A binding site made of helices, strands and loops poses a mixed chemical problem. On the CRISPR-associated endoribonuclease Cas2 from Fretibacterium, the site considered here placed greasy side chains beside charged ones and polar backbone groups. Covering a nonpolar surface releases water favorably, but burying a polar group is costly unless it finds a new partner. The binder facing this problem was a 125-residue nanobody. Every structure and binding outcome described here was predicted by a model rather than measured.

The target sequence: MPGIVHVLAYDIHDDRRRRRMAKLMEGRATRVQESVFETCQTKKQVMELIRDSLPFLNPSEGDSLRAYRVCADCMRHFQTVGGERIDWESALILH

The starting nanobody: EVQLVESGGGLVQPGGSLRLSCAASGFTISNAVMAWFRQAPGKEREGVSGIDTGSGTTYYADSVKGRFTISSDNAKNTVYLQMNSLRPEDTAVYYCARAHVYVEGELDSFLFPYWGKGTLVTVSS

Predicted starting complex, target first:
């Protein structure tokens, strides 16, 4: 199945949990901001990444994660300031 | 301690309406992802509707679109599900749930660590 672009953003209030989340995300996605990542994977793979992230979130301290799906047509409208847009159509570049 | 208490269930005729309420305590719903799930006898629990109370963004399962409306009242710390044009297949125990993970277009139960005990809705003539 083709990959689907997701933007993943988290807000974690403990340094150790934040570092563990960052390590997970760096292995499975591309960092675009300090706590914001982009990935182009199947829906199943994205849901598995989200499931694997849950131990690093403490809801009683207000930790959160947001996953926004970006449709193919919407990708042509990405805009950036101070960085480069990731070319997800060329999946081999993601390495 | 996070608690979610559902109310408003009952017996209603097909075509009728009910409004479910979910009173939250132990947290403020003002920046929460809240959802309603339901489980009919012998079936898996399924997502019905969700709301991100911070942005106001809502989600509805295809089977309930146009008939159900989710809303929140932050001052009362309460989430509502207005159910109109009820059908026998809507018969289920309805659960309120809270998550701190938002996944666009997904109401998968593993995203929701907090659940109420449920309120029964029976749609029958």
């Amino acid at each position: 199945m083709p990959g689907i672009v997701h933007v993943l953003a988290y807000d974690i209030h403990d340094d150790r949990r934040r570092r563990r989340m960052a390590k997970l995300m760096e292995g499975r996605a591309t960092r675009v901001q300090e706590s914001v990542f982009e990935t182009c994977q199947t829906k199943k793979q994205v849901m598995e990444l989200i499931r694997d992230s849950l131990p690093f979130l403490n809801p009683s301290e207000g930790d959160s994660l947001r996953a926004y799906r970006v449709c193919a047509d919407c990708m042509r409208h990405f805009q950036t300031v101070g960085g480069e847009r990731i070319d997800w159509e060329s999946a081999l570049i993601l390495h | 301690e996070v608690q979610l208490v559902e109310s408003g269930g009952g017996l209603v005729q097909p075509g009728g309406s009910l409004r479910l309420s979910c009173a939250a305590s132990g947290f403020t719903i003002s920046n929460a992802v809240m959802a309603w799930f339901r489980q009919a006898p012998g079936k898996e629990r399924e997502g019905v509707s969700g709301i991100d109370t911070g942005s106001g963004t809502t989600y509805y399962a295809d089977s309930v679109k146009g008939r159900f409306t989710i809303s929140s009242d932050n001052a009362k710390n309460t989430v509502y599900l207005q159910m109109n044009s009820l059908r026998p297949e809507d018969t289920a125990v309805y659960y309120c749930a809270r998550a701190h993970v938002y996944v666009e277009g997904e109401l998968d139960s593993f995203l929701f660590p907090y659940w109420g005990k449920g309120t029964l809705v029976t749609v029958s003539s």

Residues were numbered sequentially along each chain, without an antibody numbering scheme. Each mutant was made from the best nanobody so far, called the parent.

The first mutant had tyrosine in place of Asp52, in CDR2, and phenylalanine in place of Tyr114, in CDR3: no real change in predicted binding. Tyr52 traded a salt bridge with target Arg66 for a hydrogen bond and packing, while Phe114 rested on target Pro59 as tyrosine had. The exchanges seemed roughly even, and the starting design remained the parent.

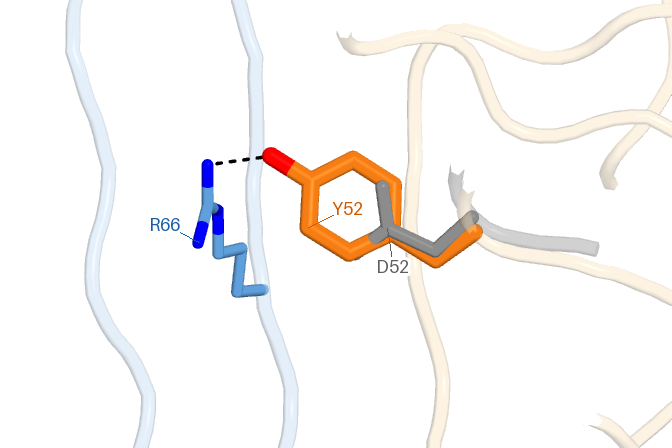
Tyrosine in place of Asp52 beside target Arg66, with the old side chain gray, the new one orange and the target blue. The close-ups each come from a single predicted structure, whose polar contacts are dashed; the text goes by what most predictions agree on, which may be fewer bonds.

Incorporating methionine in place of Asp108 and isoleucine in place of Leu111, both in CDR3, reduced predicted affinity. The original residues had only grazed the target helix around Met47, and the mutant could not be placed reliably, so the contacts did not explain the loss.

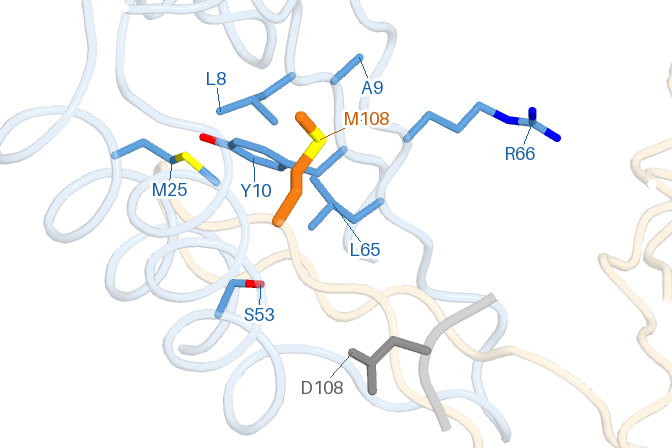
Methionine in place of Asp108, overlaid on the parent's pose, with target residues including Tyr10, Leu65 and Arg66.

Leucine in place of Val103, with glutamate in place of Phe110, appeared detrimental to modelled binding. Val103 had lain against target Ile50 and Ala67, and Phe110 across target Met47, Ile50, Arg51 and Leu54. Disturbing this largely nonpolar packing may have been costly, but no dependable structure emerged and neither swap could be blamed alone.

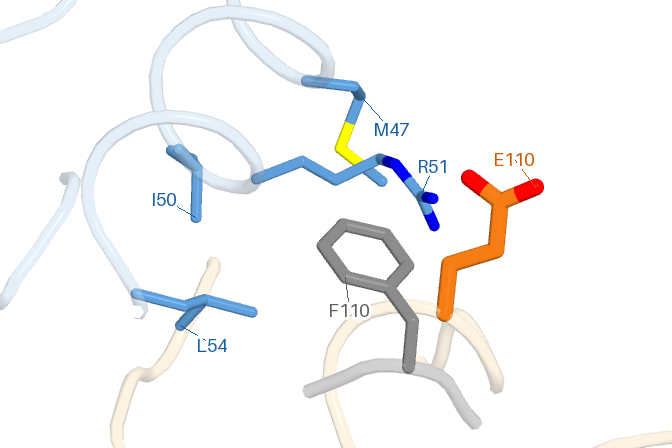
Glutamate in place of Phe110, with target Met47, Ile50, Arg51 and Leu54.

Predicted binding strength with tyrosine in place of His100 and alanine in place of Pro113 was far higher than for the parent. Tyr100 kept histidine's contacts with target Leu57 and Pro59 and its backbone hydrogen bond to target Leu65, and its larger ring also reached target Leu54. Ala113 settled against target Pro59, where proline had made no lasting contact, and binder Tyr114 gained a hydrogen bond to that residue's backbone. These gains apparently outweighed lost contacts with target Ile50 and Ala67. This mutant became the parent.

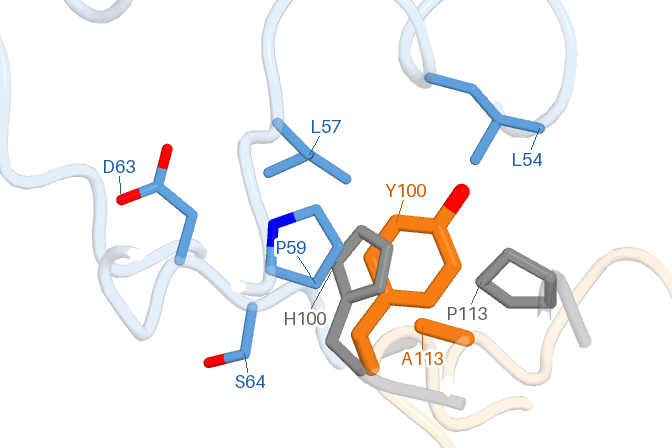
Tyrosine in place of His100 and alanine in place of Pro113, with target Leu54, Leu57 and Pro59.

Computationally, the mutant carrying leucine in place of Val101 and methionine in place of Tyr102 bound far less favorably than the parent. Val101 had touched target Leu65, while Tyr102 had paired its backbone with target Leu65 and Ala67. Valine and tyrosine both suit extended strands, so replacing them may have unsettled this pairing, although the mutant's position was uncertain.

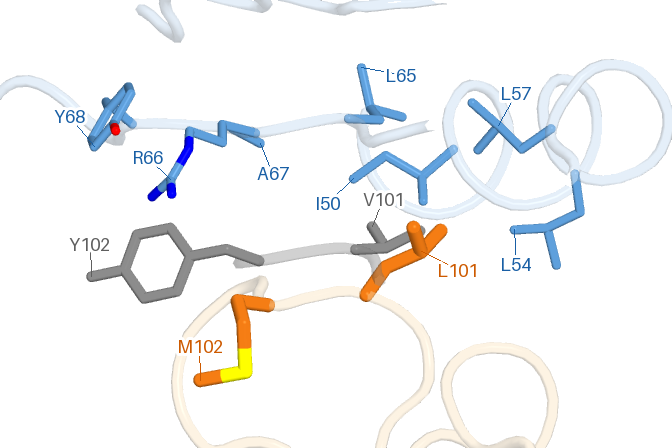
Leucine in place of Val101 and methionine in place of Tyr102, with target Leu65 through Tyr68.

With tryptophan in place of Tyr102 and threonine in place of Phe110, the binder's predicted hold was essentially unchanged. Trp102 preserved the backbone pairing and added packing against target Ala67, whereas the small Thr110 gave up target Met47 and Arg51 and scarcely reached Leu54. Gains and losses may have cancelled, and the parent was kept.

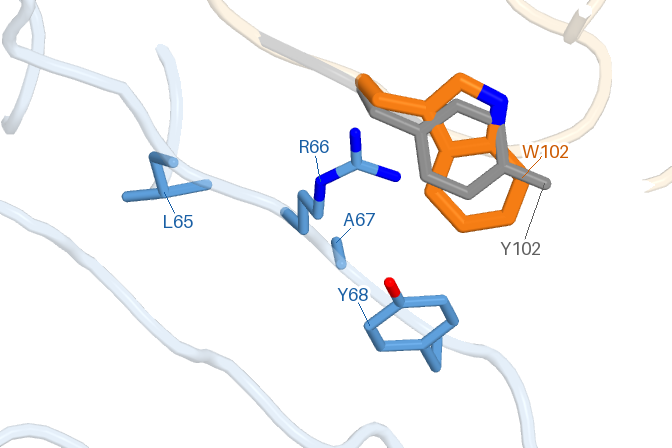
Tryptophan in place of Tyr102, with target Leu65 through Tyr68.

Proline in place of Tyr100 and valine in place of Tyr102 gave a far worse predicted binder, with no trustworthy placement. Both tyrosines had hydrogen-bonded to the target strand through their backbones. Proline lacks an amide hydrogen and restricts the chain, making it a plausible cause, though its effect was not isolated.

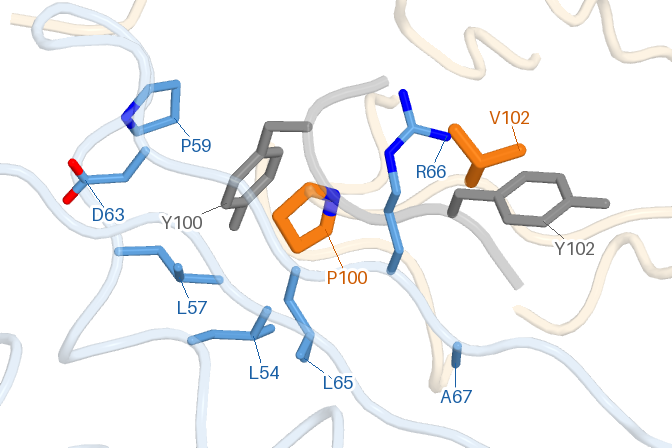
Proline in place of Tyr100 and valine in place of Tyr102, with target Leu54, Leu57, Pro59 and Leu65.

Incorporating glutamate in place of Phe110 and arginine in place of Tyr114 boosted predicted affinity. Glu110 lost the ring's contact with target Met47 but still lay against target Arg51 and Leu54, adding a salt bridge to that arginine. Arg114 retained the hydrogen bond to the backbone of target Pro59, without the packing. Glu110 had earlier appeared in a poorer mutant, so its companion swap or the parent probably mattered. Both swaps were carried forward.

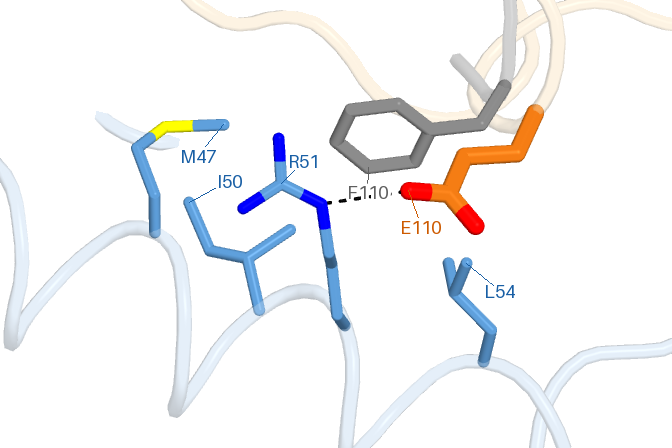
Glutamate in place of Phe110, with target Met47, Ile50, Arg51 and Leu54.

Histidine in place of Tyr102, with aspartate in place of Glu106, appeared harmful to computed binding. His102 gained a hydrogen bond to target Arg66 but left target Tyr68. Asp106, one methylene shorter than glutamate, lost the salt bridge to target Lys43 and only brushed target Met47, suggesting that reach mattered as well as charge.

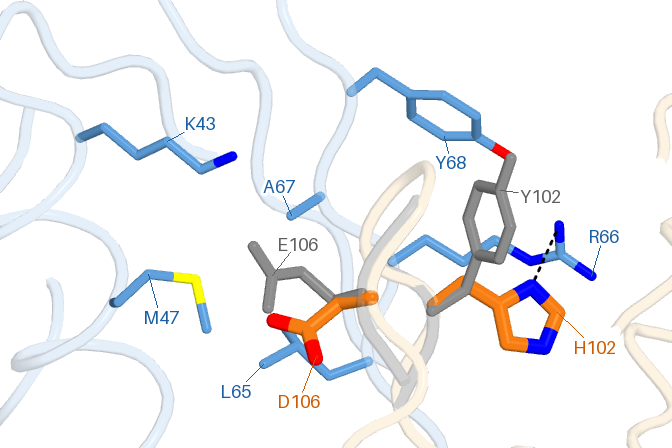
Histidine in place of Tyr102 and aspartate in place of Glu106, with target Lys43, Met47, Arg66 and Tyr68.

Modelled binding strength with tyrosine in place of Val103 and asparagine in place of Asp108 was higher than for the parent. Where valine had made only glancing contact, Tyr103 fitted against target His6, Lys43, Val46, Met47, Ile50 and Ala67 and hydrogen-bonded to the histidine. A large ring with a polar tip seemed well matched to this mostly nonpolar recess. Asn108 gave up a salt bridge to target Arg51, while binder Glu104 gained bridges to target Lys43 and Arg69. The mutant became the parent.

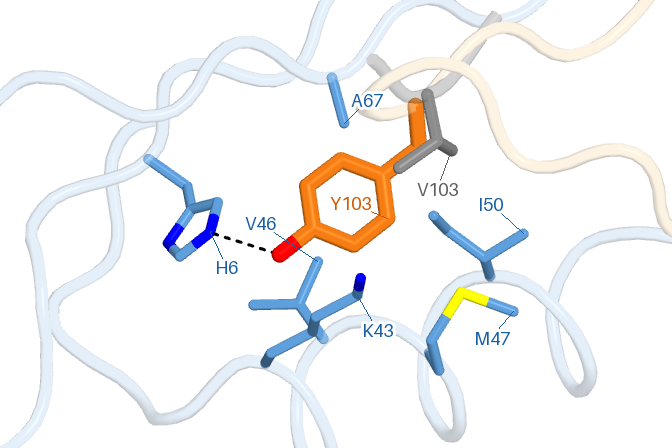
Tyrosine in place of Val103, with target His6, Lys43, Val46, Met47, Ile50 and Ala67.

Computationally, the mutant carrying glycine in place of Asn108 and lysine in place of Arg114 bound comparably to the parent. Asn108 had little contact to lose. Lys114 dropped arginine's hydrogen bonds to the backbone of target Pro59 and Ser60, suggesting that these contributed little. Neither swap was retained.

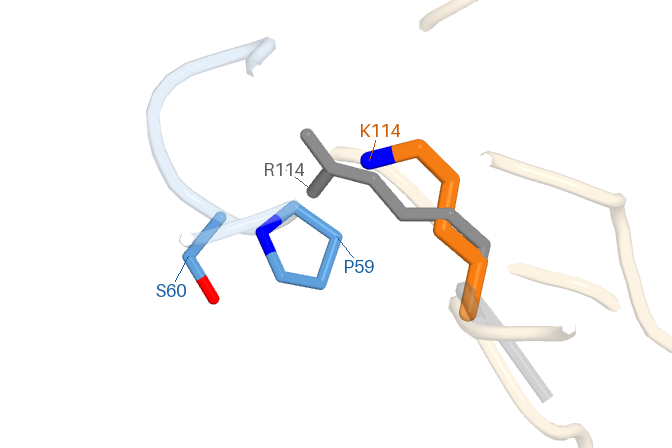
Lysine in place of Arg114, with target Pro59 and Ser60.

With tryptophan in place of Tyr100 and phenylalanine in place of Tyr102, the predicted hold loosened greatly. Both new rings kept the old contacts, so the local packing offered no explanation. Elsewhere, binder Glu104 lost its salt bridges to target Lys43 and Arg69, which may have outweighed new interactions with target Arg66 and Ala67.

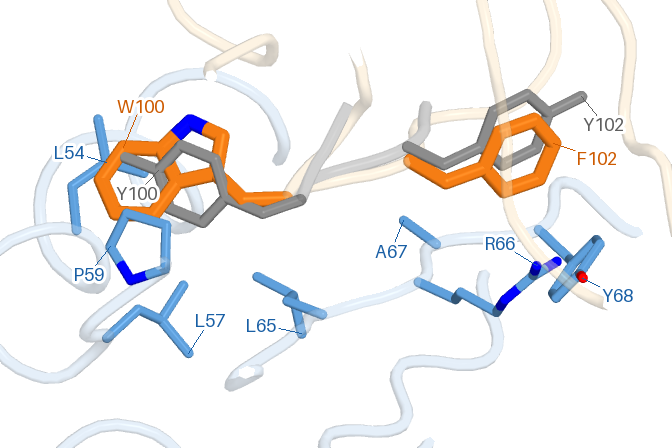
Tryptophan in place of Tyr100 and phenylalanine in place of Tyr102, with target Leu54, Pro59, Arg66 and Tyr68.

Tyrosine in place of Asn31, in CDR1, and serine in place of Tyr103 gave a much worse predicted binder. Position 31 merely skimmed target Arg66 before and after. Ser103 lost the hydrogen bond to target His6 and nearly all the ring's packing, the likelier cause: a hydroxyl on so short a side chain could hardly fill the recess.

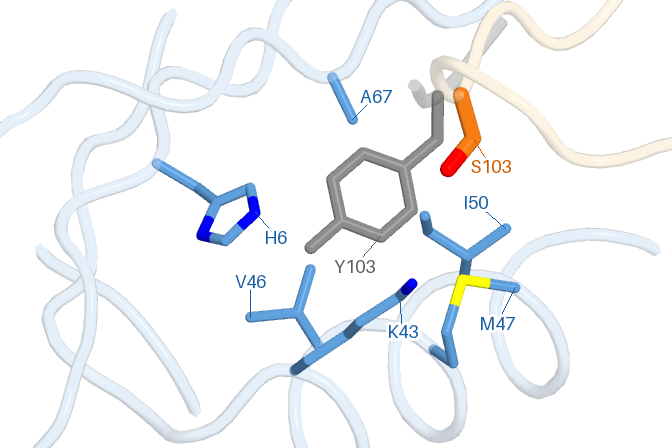
Serine in place of Tyr103, with target His6, Val46, Met47 and Ile50.

Incorporating isoleucine in place of Tyr100 and proline in place of Val101 sharply reduced predicted affinity. The swaps removed the ring that had covered target Leu54, Leu57 and Pro59 and put proline into the segment running along target Leu65. Either could have disrupted the interface, but the model found no convincing arrangement to examine.

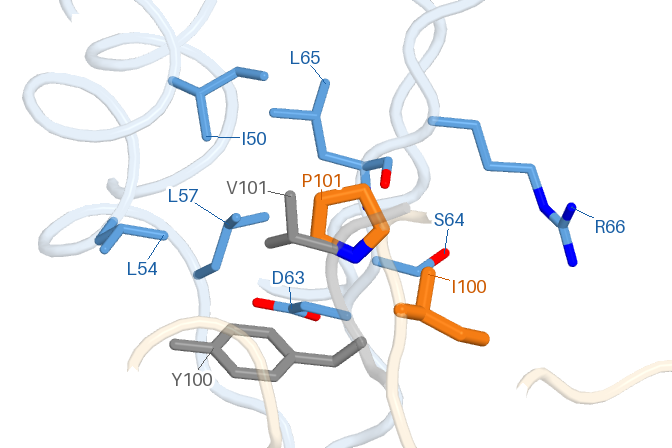
Isoleucine in place of Tyr100 and proline in place of Val101, overlaid on the parent's pose, with target Leu54, Leu57 and Leu65.

Phenylalanine in place of Tyr102, with proline in place of Asn108, appeared highly detrimental to modelled binding. Phe102 reproduced tyrosine's contacts and position 108 stayed peripheral, although binder Glu104 lost its salt bridge to target Lys43. These changes hardly explained so large a fall; proline may have strained the loop.

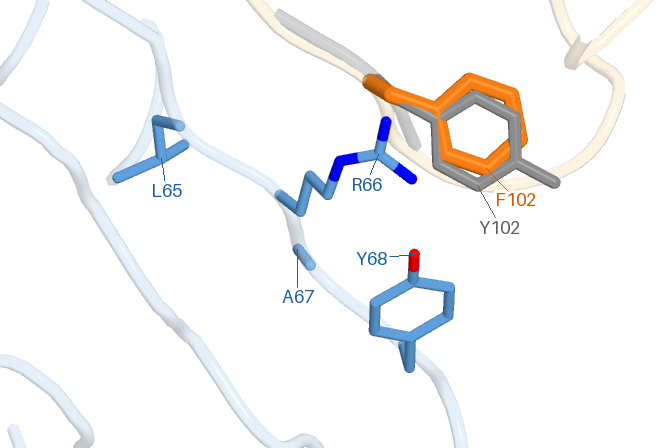
Phenylalanine in place of Tyr102, with target Leu65 through Tyr68.

Predicted binding strength with valine in place of Tyr102 and leucine in place of Asn108 exceeded the parent's. Val102 kept the backbone pairing and leaned on target Arg66 instead of Tyr68, while Leu108 lightly touched target Met47 and Arg51. Valine's preference for strands may have helped, though neither swap was tested alone. The result also cast suspicion on Pro100 in the earlier mutant containing Val102. Both swaps passed into the parent.

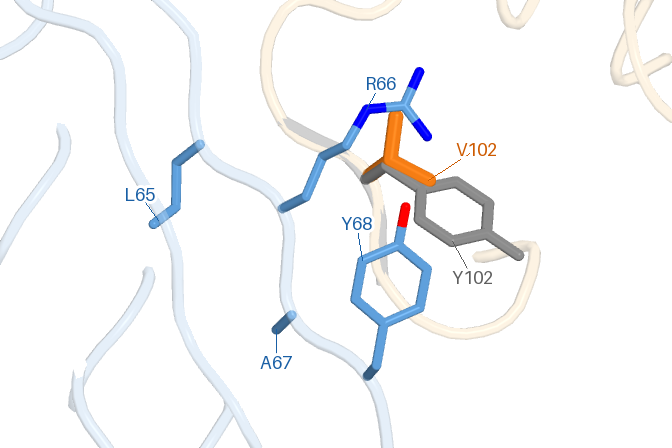
Valine in place of Tyr102, with target Leu65 through Tyr68.

Computationally, the mutant carrying histidine in place of Tyr100 and aspartate in place of Val102 bound much less favorably than the parent. Its geometry was unresolved. Histidine had not packed against target Leu54 in the starting design, and aspartate, a poor strand former, may have weakened the backbone pairing that valine had maintained.

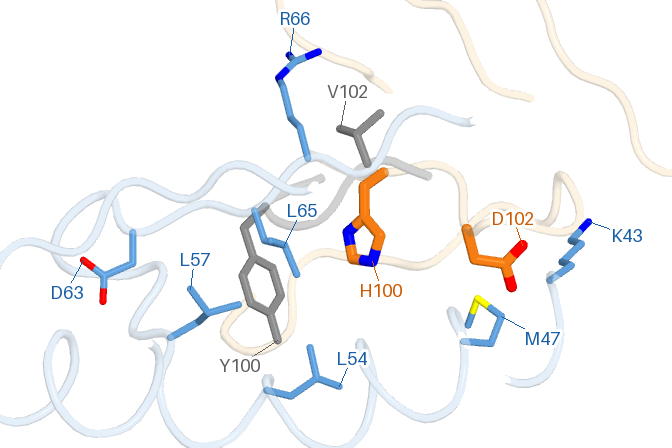
Histidine in place of Tyr100 and aspartate in place of Val102, overlaid on the parent's pose, with target Leu54, Leu65 and Arg66.

With leucine in place of Tyr100 and arginine in place of Glu110, the modelled hold loosened markedly. Leu100 still met target Leu57 and Pro59 but no longer Leu54. Arg110 lost the salt bridge and packing with target Arg51, presumably facing repulsion from a like charge. Both losses may have contributed.

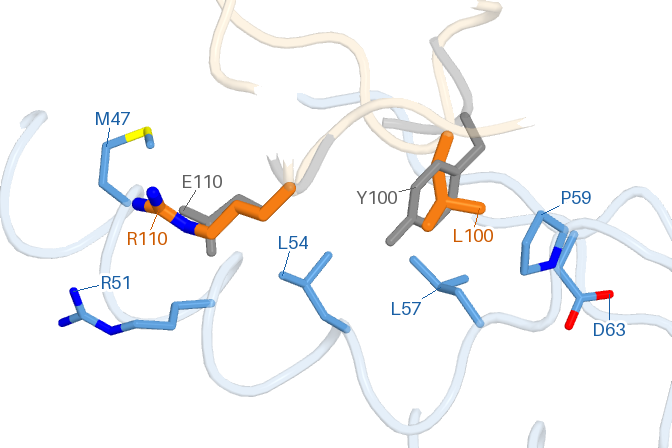
Leucine in place of Tyr100 and arginine in place of Glu110, with target Arg51, Leu54, Leu57 and Pro59.

Glycine in place of Tyr100 and threonine in place of Val101 made a far worse predicted binder, without a credible bound structure. Glycine removed the ring and freed the backbone, while threonine put a hydroxyl where valine had met target Leu65. Both probably eroded nonpolar packing.

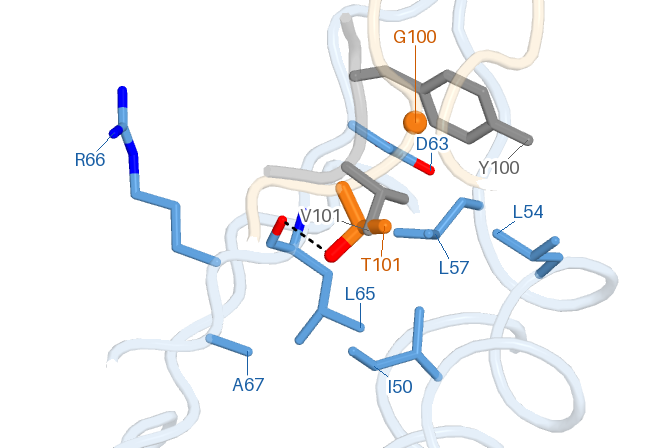
Glycine in place of Tyr100 and threonine in place of Val101, with target Leu54, Leu57 and Leu65.

The best design was therefore the parent carrying Tyr100, Val102, Tyr103, Leu108, Glu110, Ala113 and Arg114. It was predicted to bind far better than the starting nanobody, through a confidently modelled interface.

Its sequence: EVQLVESGGGLVQPGGSLRLSCAASGFTISNAVMAWFRQAPGKEREGVSGIDTGSGTTYYADSVKGRFTISSDNAKNTVYLQMNSLRPEDTAVYYCARAYVVYEGELLSELFARWGKGTLVTVSS

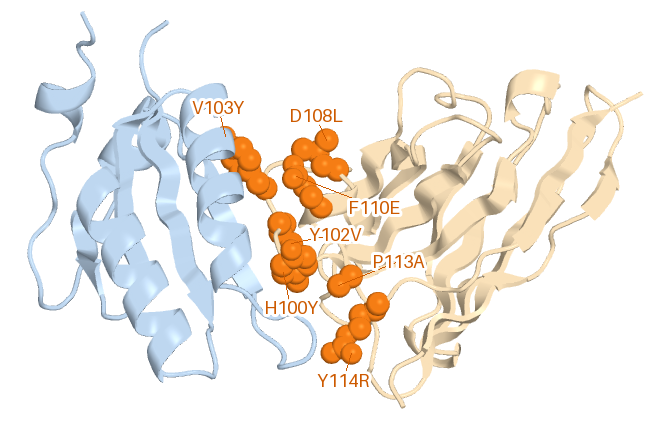
The whole final complex, with the target pale blue, the binder pale orange and side chains that differ from the start as orange spheres.

Taken together, the predictions favored a CDR3 that paired its backbone with target Leu65 and Ala67 through positions 100 and 102. They preferred tyrosine at 100, spanning target Leu54, Leu57 and Pro59, and strand-forming valines at 101 and 102, the latter position needing no ring. At 103 they favored tyrosine, filling the recess beside target Met47 and Ile50 and hydrogen-bonding to target His6. Around this core, binder glutamates at 104, 106 and 110 met target Arg69, Lys43 and Arg51 respectively, while binder Ala113 and the more tolerant position 114 lay by target Pro59.

Because swaps came in pairs, the individual cautions remained inferences. The predictions disfavored mutants that replaced Tyr100 or Val101, put proline in the pairing segment or at 108, placed phenylalanine or aspartate at 102, shortened Tyr103 or Glu106, or set a positive charge at 110 opposite target Arg51.